Study questions on a nanobody against a GPW/gp25 family protein

The surface covered here is mostly helical, with a strand and a loop at its edge. It mixes leucines with many charged side chains, so a binder has to satisfy greasy patches and charges side by side. It belongs to a GPW/gp25 family protein from Cyanophyceae, and the binder is a nanobody, a single antibody domain. Both the structures and the outcomes described here are computed predictions, not laboratory measurements.

Target sequence: MTGRKNLVQAVLNRLHTRQGELAELGHPDYGSRLHELMGELNSDRTRRLAELYLRQCLAQESRIAEVVEVSFEPPQRDLGLQTTLAAQVILRPVDELATIVLNVTLAL
Starting nanobody: EVQLVESGGGLVQAGGSLRLSCVASGITISDRYMAWYRQPPGNERDWVATILEDITAYADSVKGRFTVSRDNAKNTLYLQMNSLEPEDTATYYCWDDSTNIWGQGTLVTVSS

Predicted starting complex, target first:
Amino acid sequence: MTGRKNLVQAVLNRLHTRQGELAELGHPDYGSRLHELMGELNSDRTRRLAELYLRQCLAQESRIAEVVEVSFEPPQRDLGLQTTLAAQVILRPVDELATIVLNVTLAL
Amino acid sequence: EVQLVESGGGLVQAGGSLRLSCVASGITISDRYMAWYRQPPGNERDWVATILEDITAYADSVKGRFTVSRDNAKNTLYLQMNSLEPEDTATYYCWDDSTNIWGQGTLVTVSS
């Protein structure tokens, strides 16, 4: 459905925009704080904070009724110097019973 | 000096409720990244709940039963625990991210 694709794109755009970046355009709260995790290890602390930032960002989107689950892949020990945080987000749109699954990857 | 002091633990029957308190001194708790953890007997410390500003998150095992909140006027973090199960038996710890300070813990025992 085009409405679901539009919602998914809107969510991804918001997650990839630094909160505060659009302040001069009148949208100081738009975006996420996920960029604040750059340079951190993929630790339990970092994953818990990432979940809070994801929920904080998604709470801005009125078309989302519920963030049902946020889960993380464990860190891959074979990646050497690179750290990647991989999250799966399950959300339920307003006025719908069906959920949407989003996969979000952040380079730390 | 920064201290976190937990209280409110005790013996409770399954299905019961308890509210844990974590009183902070040396810091102001408003808006801080803080958490509750628990350590079941003979096991490692497990995450229970986090709070940052007004946003909260919970471990799957406690979701819908436990609620983290804070009272800025009393400088106190709370964990409301409802529908307690024997598997919730543990020592509960309050933690503050920026200081990396833990409290001494409060024991919760849930009997069947």
């Amino acid at each position: 459905m085009t409405g679901r694709k539009n919602l998914v794109q809107a969510v991804l755009n918001r997650l990839h925009t630094r909160q505060g970046e659009l302040a001069e355009l009148g949208h100081p709260d738009y975006g996420s704080r996920l960029h604040e995790l750059m340079g951190e290890l993929n630790s339990d602390r970092t994953r818990r904070l990432a979940e809070l930032y994801l929920r904080q960002c998604l709470a801005q989107e009125s078309r989302i009724a519920e963030v049902v689950e946020v889960s993380f892949e464990p860190p891959q020990r074979d990646l050497g110097l690179q750290t990647t945080l991989a999250a799966q987000v399950i959300l339920r749109p307003v006025d719908e019973l069906a959920t949407i699954v989003l996969n979000v990857t952040l380079a730390l | 000096e920064v201290q976190l002091v937990e209280s409110g633990g005790g013996l409770v029957q399954a299905g019961g409720s308890l509210r844990l308190s974590c009183v902070a001194s040396g810091i102001t708790i408003s808006d801080r990244y803080m958490a509750w953890y628990r350590q079941p007997p003979g096991n490692e410390r497990d995450w229970v709940a986090t709070i940052l500003e007004d946003i909260t998150a919970y471990a799957d095992s406690v979701k819908g039963r436990f609620t983290v909140s804070r009272d800025n006027a009393k400088n106190t973090l709370y964990l409301q625990m409802n529908s307690l199960e024997p598997e919730d038996t543990a020592t509960y710890y309050c933690w503050d991210d920026s200081t990396n300070i833990w409290g001494q813990g409060t024991l919760v025992t849930v009997s069947s």

Residues are numbered sequentially along each chain. On the target, the helices contribute Asp44, Arg45, Arg48, Leu49, Glu51, Leu52, Tyr53, Arg55 and Gln56, the strands Val68 and Glu69, and a loop Arg33.

In the starting model, the binder's first loop places Tyr33 against target Leu49 and Leu52, with its side chain hydrogen-bonded to the backbone of Arg45 and Leu49. In the second loop, Leu52 meets target Leu52 and Tyr53, Glu53 pairs with Arg33 and hydrogen-bonds to Gln56, Ile55 lies on Leu52, Arg55 and Gln56, and Ala57 touches Glu51. In the third loop, Asp97 forms a salt bridge with Arg45. From the framework, Trp47 rests on Arg48, and Lys63 hydrogen-bonds to the backbone of Val68 though it sits near the like-charged Arg55. Asp60 lies near Glu69, also a like charge.

Each mutant below is compared with the parent sequence, the best design so far. A mutant predicted to do better becomes the new parent; otherwise the parent stays.

Assume serine were introduced in place of Thr50, in the binder's second loop. Is binding to the target predicted to drop?

Result: No, it is predicted to rise by a large margin, and Ser50 joins the parent sequence. Thr50 only grazes target Arg48 and Leu52, while Ser50 settles against Leu52. The smaller side chain may allow a closer fit, though one modest contact hardly accounts for so large a gain.

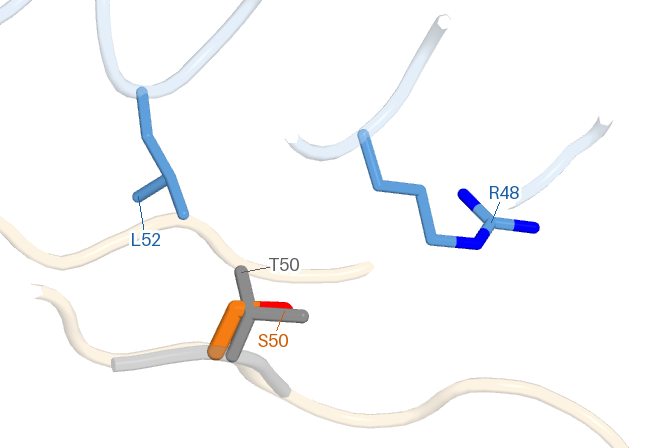
Serine in place of Thr50, with the old side chain gray, the new one orange, and target Arg48 and Leu52 blue. These views use one predicted model apiece and draw its polar contacts as dashes; some don't hold up in repeat predictions, and the text doesn't count them.

Would tyrosine in place of Ile55, in the second loop, tighten or loosen the grip on the target?

Result: Loosen it greatly, according to the prediction, so the parent keeps Ile55. Tyr55 still touches target Arg55 and Gln56 but loses Leu52, and the neighbouring Ser50 loses its Leu52 contact too. The large ring is probably too bulky here.

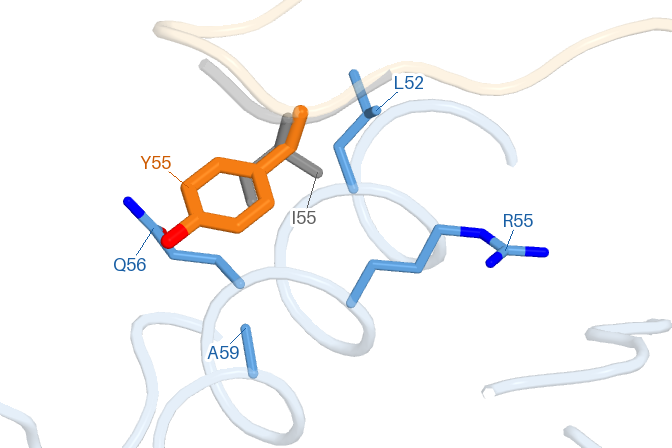
Tyrosine in place of Ile55, with target Leu52, Arg55, Gln56 and Ala59.

Does the mutant with serine in place of Thr56, also in the second loop, still hold onto the target as well as before?

Result: Yes, just as well, by prediction; the parent is unchanged. Either side chain only brushes target Leu52 and Arg55, so losing a methyl group probably matters little.

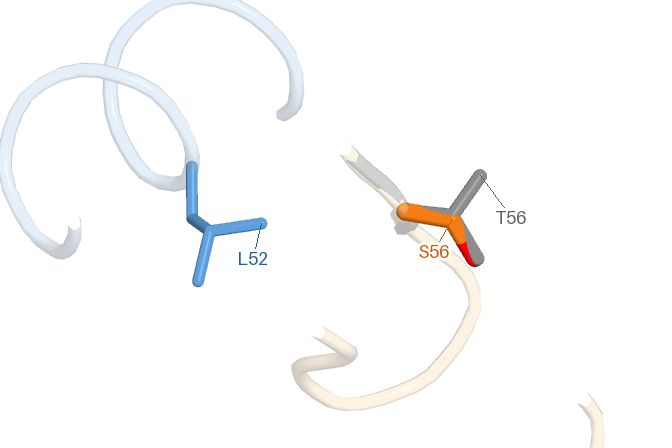
Serine in place of Thr56, with target Leu52.

Assume two mutations were introduced together: valine in place of Leu52 in the second loop, and glutamine in place of Asp97 in the third. Is binding to the target predicted to drop?

Result: Yes, predicted to drop sharply, and neither mutation is kept. The model no longer places the binder reliably, so there are no new contacts to read. In the parent, Leu52 covers target Leu52 and Tyr53, and Asp97 bridges Arg45. Valine is smaller and glutamine carries no charge, so either could hurt; the pair cannot say which does.

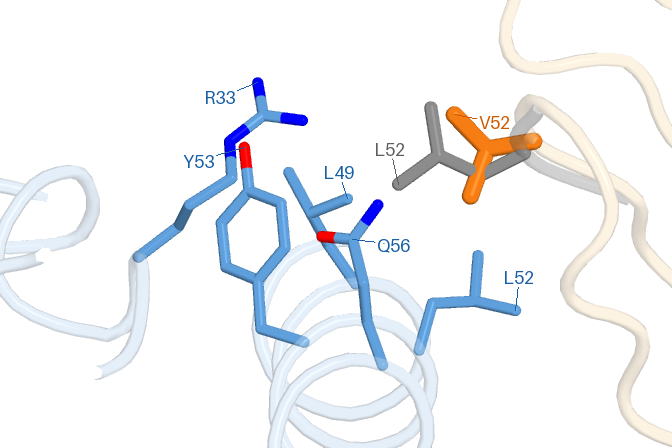
Valine in place of Leu52, the mutant laid onto the earlier pose, with target Arg33, Leu49, Leu52, Tyr53 and Gln56.

Would aspartate in place of Tyr33, in the first loop, tighten or loosen the grip on the target?

Result: Loosen it, with a large predicted loss, so Tyr33 stays. No dependable placement remains. Tyr33 lies against target Leu49 and Leu52, and a short, charged side chain is likely a poor substitute for an aromatic ring beside two leucines.

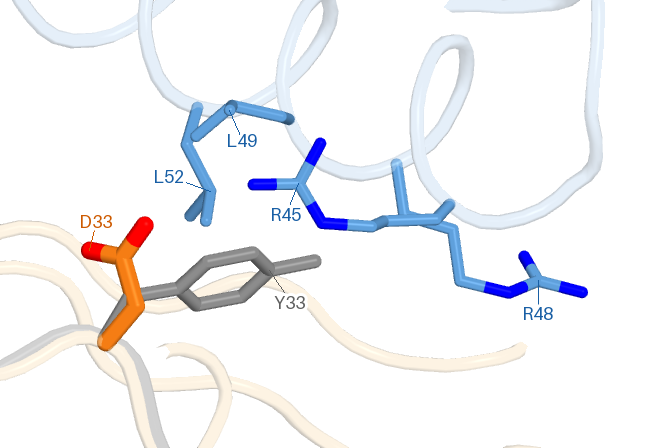
Aspartate in place of Tyr33, the mutant laid onto the earlier pose, with target Arg45, Arg48, Leu49 and Leu52.

Does the mutant with arginine in place of Ser30, in the first loop, and threonine in place of Ile55, in the second, still hold onto the target as well as before?

Result: Yes, and plainly better by prediction; both mutations enter the parent sequence. Neither Ser30 nor Arg30 makes a steady contact with the target, while Thr55 keeps all of Ile55's partners: Leu52, Arg55 and Gln56. The contacts do not explain the gain, and the two mutations cannot be credited separately.

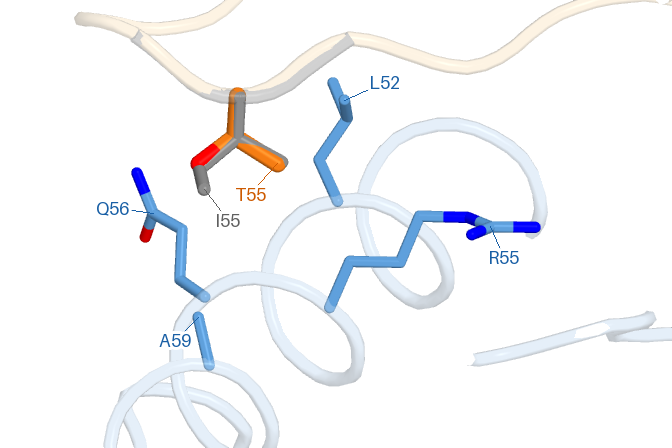
Threonine in place of Ile55, with target Leu52, Arg55, Gln56 and Ala59.

Assume phenylalanine were introduced in place of Tyr33. Is binding to the target predicted to drop?

Result: No, it is predicted to rise plainly, and Phe33 joins the parent sequence. The ring keeps its contacts with target Leu49 and Leu52 and adds one with Arg48. Removing the hydroxyl leaves a greasier side chain, which probably suits the leucines.

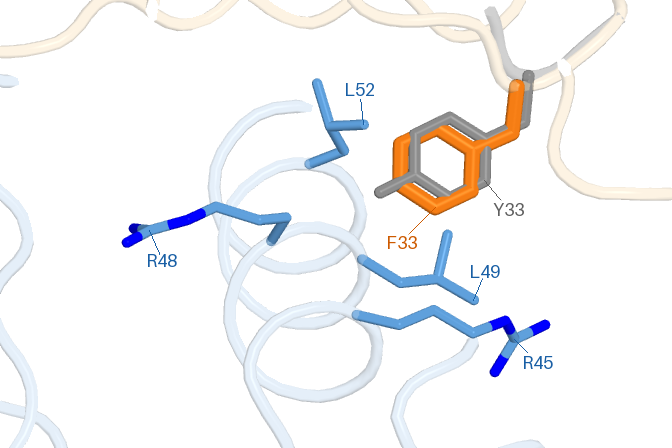
Phenylalanine in place of Tyr33, with target Arg45, Arg48, Leu49 and Leu52.

Would valine in place of Ile51, in the second loop, tighten or loosen the grip on the target?

Result: Neither, likely; the predicted level holds and the parent stays as it was. Both side chains are greasy, similar in size, and only skim target Leu52, so little is expected to change.

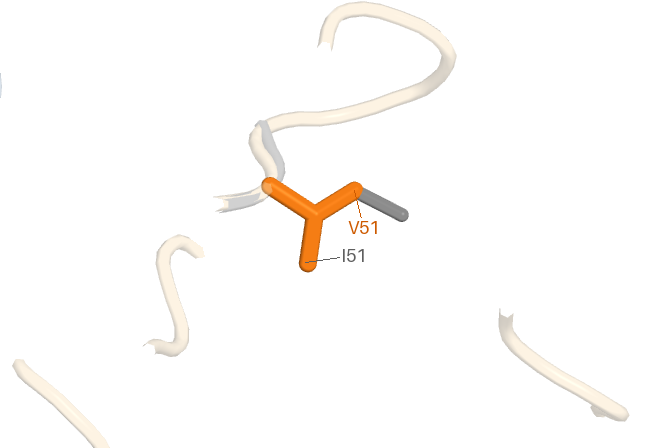
Valine in place of Ile51, with no target residue close enough to be drawn.

Does the mutant with aspartate in place of Ala57, in the second loop, and tyrosine in place of Asp97, in the third, still hold onto the target as well as before?

Result: No, it is predicted to hold on far less well, and the parent is unchanged. The model gives no trustworthy placement. Ala57 touches target Glu51, so Asp57 would bring a like charge there, while Tyr97 cannot form Asp97's salt bridge with Arg45. Either could contribute, and the pair does not separate them.

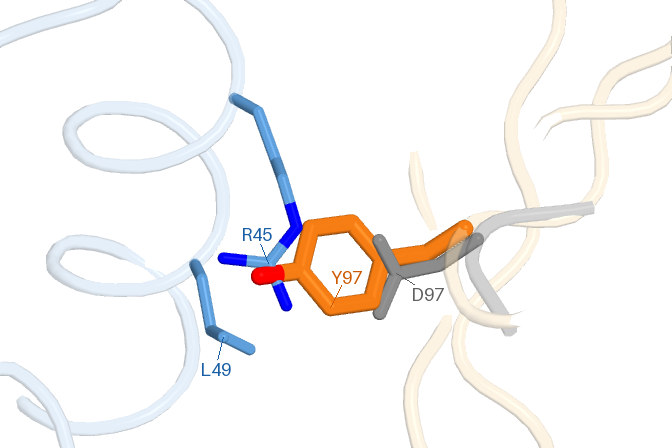
Tyrosine in place of Asp97, the mutant laid onto the earlier pose, with target Arg45 and Leu49.

Assume isoleucine were introduced at two positions, in place of Phe33 and in place of Ser50. Is binding to the target predicted to drop?

Result: Yes, predicted to drop a long way, so both mutations are left out. Ile33 reaches target Leu49 and Tyr53 but gives up Arg48 and Leu52; Ile50 still touches Leu52. Elsewhere, the binder's Tyr37 loses its hydrogen bond to Asp44 and Glu53 its salt bridge with Arg33. Losing the aromatic ring and adding bulk at 50 may both matter, but their shares are unknown.

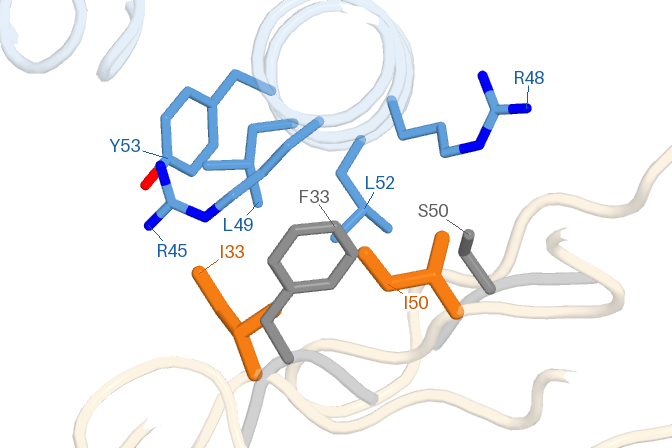
Isoleucine in place of Phe33 and of Ser50, with target Arg45, Arg48, Leu49, Leu52 and Tyr53.

Would tyrosine in place of Phe33, together with threonine in place of Ser50, tighten or loosen the grip on the target?

Result: Loosen it, by a plain predicted margin; the parent keeps Phe33 and Ser50. Tyr33 hydrogen-bonds through its side chain to the backbone of target Arg45 and Leu49, yet loses the contact with Arg48. Thr50 stays on Leu52, and the binder's Leu52 loses Gln56. The new hydrogen bonds evidently do not make up the difference in the prediction, though the two mutations' shares remain unclear.

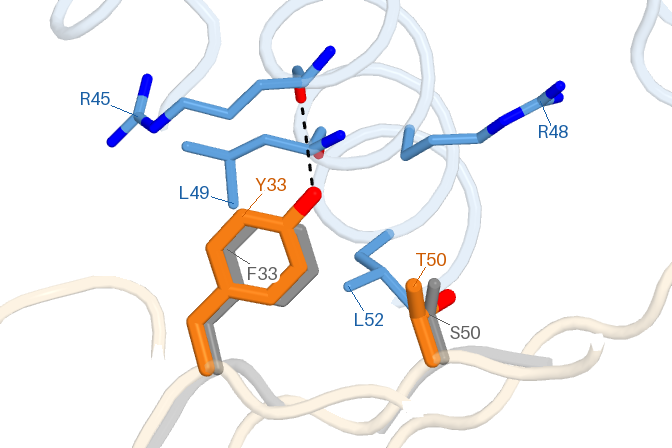
Tyrosine in place of Phe33 and threonine in place of Ser50, with target Arg45, Arg48, Leu49 and Leu52.

Does the mutant with arginine in place of Ser50 and threonine in place of Asp97 still hold onto the target as well as before?

Result: No, much less well by prediction, and neither mutation is carried forward. No reliable placement survives. Arg50 would put a long, positive side chain near target Arg48, and Thr97 lacks the charge that pairs with Arg45. This pair alone cannot apportion the loss.

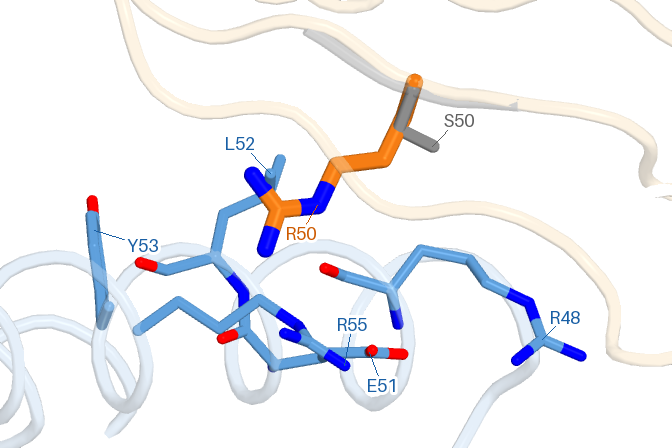
Arginine in place of Ser50, the mutant laid onto the earlier pose, with target Arg48, Glu51, Leu52, Tyr53 and Arg55.

Assume tyrosine were introduced at two positions, in place of Phe33 and in place of Trp95 in the third loop. Is binding to the target predicted to drop?

Result: Yes, and steeply, so the parent stays. Tyr33 keeps target Leu49 and Leu52 but not Arg48, and Tyr95 loses Trp95's faint touch on Arg45. Tyr33 alone would simply restore the previous parent, a plain step down, so the Trp95 mutation probably adds to the loss, though its contacts do not show how.

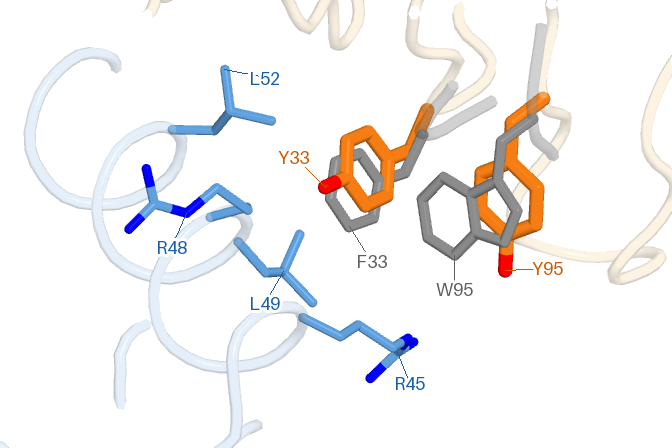
Tyrosine in place of Phe33 and of Trp95, with target Arg45, Arg48, Leu49 and Leu52.

Would isoleucine in place of Thr56 tighten or loosen the grip on the target?

Result: Neither, likely; binding is predicted to stay level and Thr56 remains. Isoleucine, like threonine, only brushes target Leu52 and Arg55, so a greasier side chain appears to gain nothing at this edge.

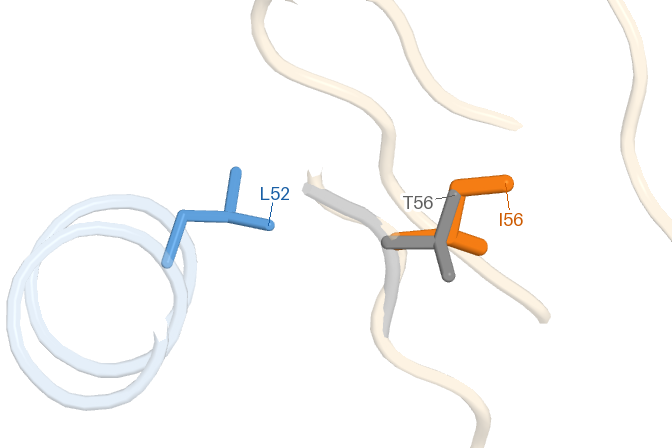
Isoleucine in place of Thr56, with target Leu52.

Does the mutant with glutamate in place of Phe33 and phenylalanine in place of Leu52 still hold onto the target as well as before?

Result: No, the predicted loss is large, and both mutations are dropped. The binder moves to a different part of the target: Glu33 now touches Gln9 and Leu12, and Phe52 touches Leu12, Asn13 and His16. A charged side chain is probably unwelcome beside the original leucines, but the pair leaves each share open.

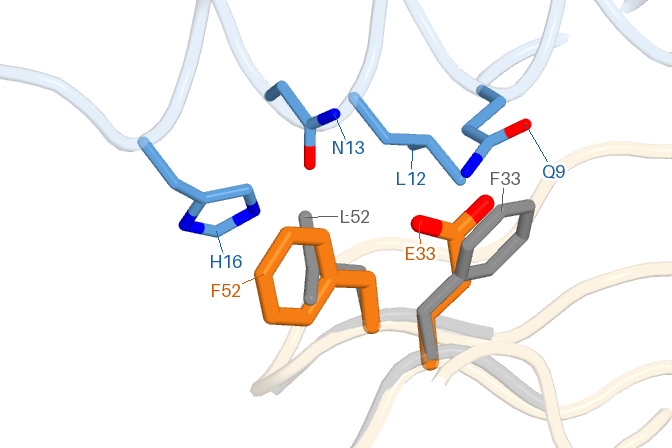
Phenylalanine in place of Leu52 and glutamate in place of Phe33, the old binder laid onto the new pose, with target Gln9, Leu12, Asn13 and His16.

Assume asparagine were introduced in place of Leu52. Is binding to the target predicted to drop?

Result: Yes, predicted to drop heavily, so Leu52 stays. The parent's Leu52 covers target Leu52, Tyr53 and Gln56; Asn52 keeps only Leu52. A polar side chain is likely a poor match for this greasy spot.

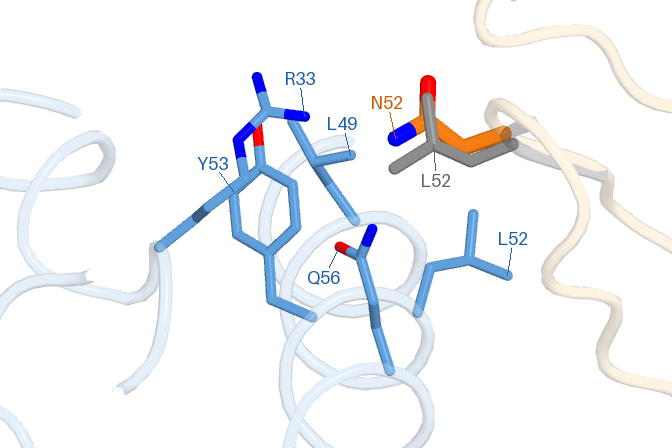
Asparagine in place of Leu52, with target Arg33, Leu49, Leu52, Tyr53 and Gln56.

Would glutamine in place of Glu53, in the second loop, tighten or loosen the grip on the target?

Result: Neither, likely; the prediction is about level and the parent keeps Glu53. Gln53 gives up the salt bridge with target Arg33 but retains the hydrogen bond to Gln56. The charge seems to add little here.

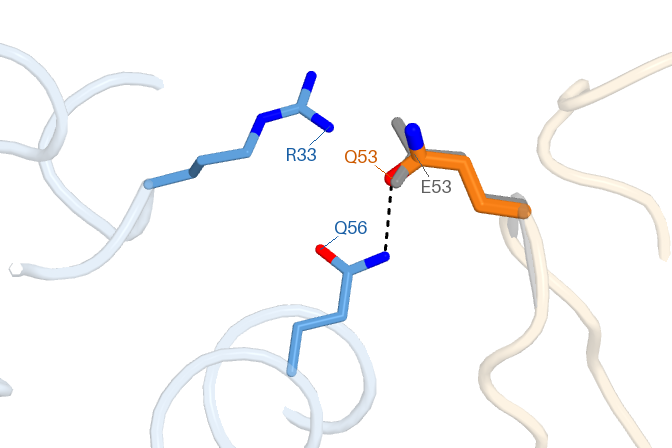
Glutamine in place of Glu53, with target Arg33 and Gln56.

Does the mutant with phenylalanine in place of Leu52, this time alone, still hold onto the target as well as before?

Result: No, it is predicted to hold on plainly less well, and Leu52 is kept. Phe52 retains target Leu52, Tyr53 and Gln56 and even gains Arg33, while the binder's Thr55 loses Arg55. The larger ring may disturb its surroundings, but the contacts explain the drop only weakly.

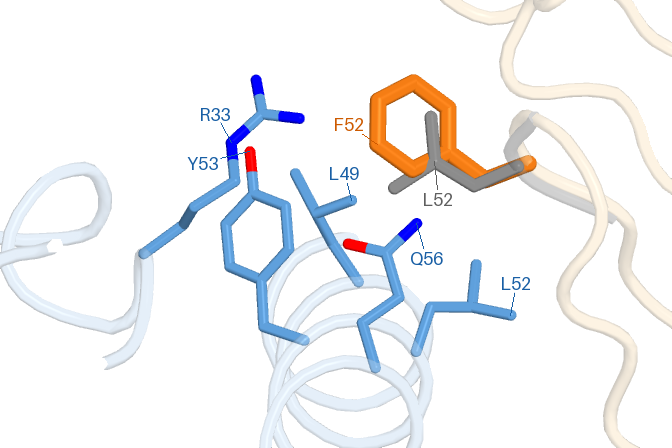
Phenylalanine in place of Leu52, with target Arg33, Leu49, Leu52, Tyr53 and Gln56.

Assume arginine were introduced in place of Ser50, with nothing else changed. Is binding to the target predicted to drop?

Result: Yes, by a large predicted margin, and the parent stands. Again the binder has no dependable placement. Arg50 alone is therefore enough for the predicted collapse, probably because a long, charged side chain suits this tight, greasy spot badly.

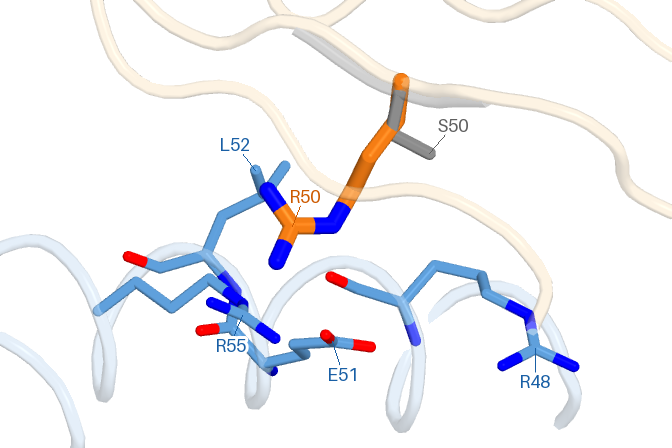
Arginine in place of Ser50, the mutant laid onto the earlier pose, with target Arg48, Glu51, Leu52 and Arg55.

The best design overall is the parent sequence as it now stands, with Arg30, Phe33, Ser50 and Thr55. It is predicted to bind far better than the starting nanobody.

Final nanobody: EVQLVESGGGLVQAGGSLRLSCVASGITIRDRFMAWYRQPPGNERDWVASILEDTTAYADSVKGRFTVSRDNAKNTLYLQMNSLEPEDTATYYCWDDSTNIWGQGTLVTVSS

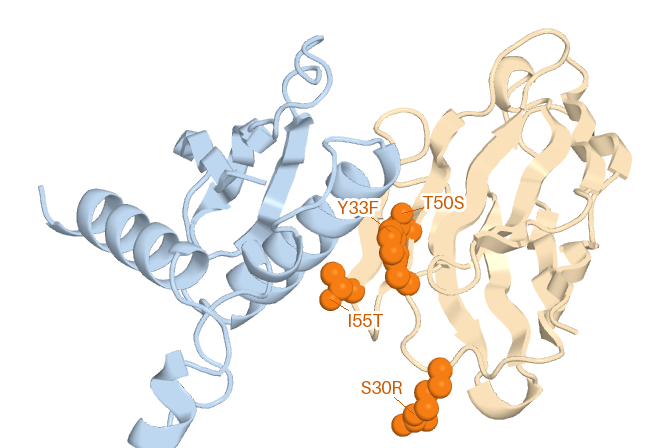
The whole final complex, target pale blue and binder pale orange, with side chains that differ from the start as orange spheres.

What does this target want from a binder? The predictions favor a flat aromatic side chain at 33, over target Arg48, Leu49 and Leu52: phenylalanine ahead of tyrosine, and not aspartate. At 50 they favor small serine, and arginine should be avoided. At 52 they favor leucine; phenylalanine is weaker and asparagine much weaker. At 55, threonine does well alongside Arg30, while tyrosine is too much.

Other positions are more forgiving. Glutamate and glutamine serve equally at 53, and conservative changes at 51 and 56 make little difference. Asp97, facing target Arg45, is best kept: every mutant that lost it fared far worse, although each carried a second mutation. Ala57 and Trp95 also deserve caution, on similarly mixed evidence. Trp47 and Lys63 make contacts in the model, but no mutant tests them.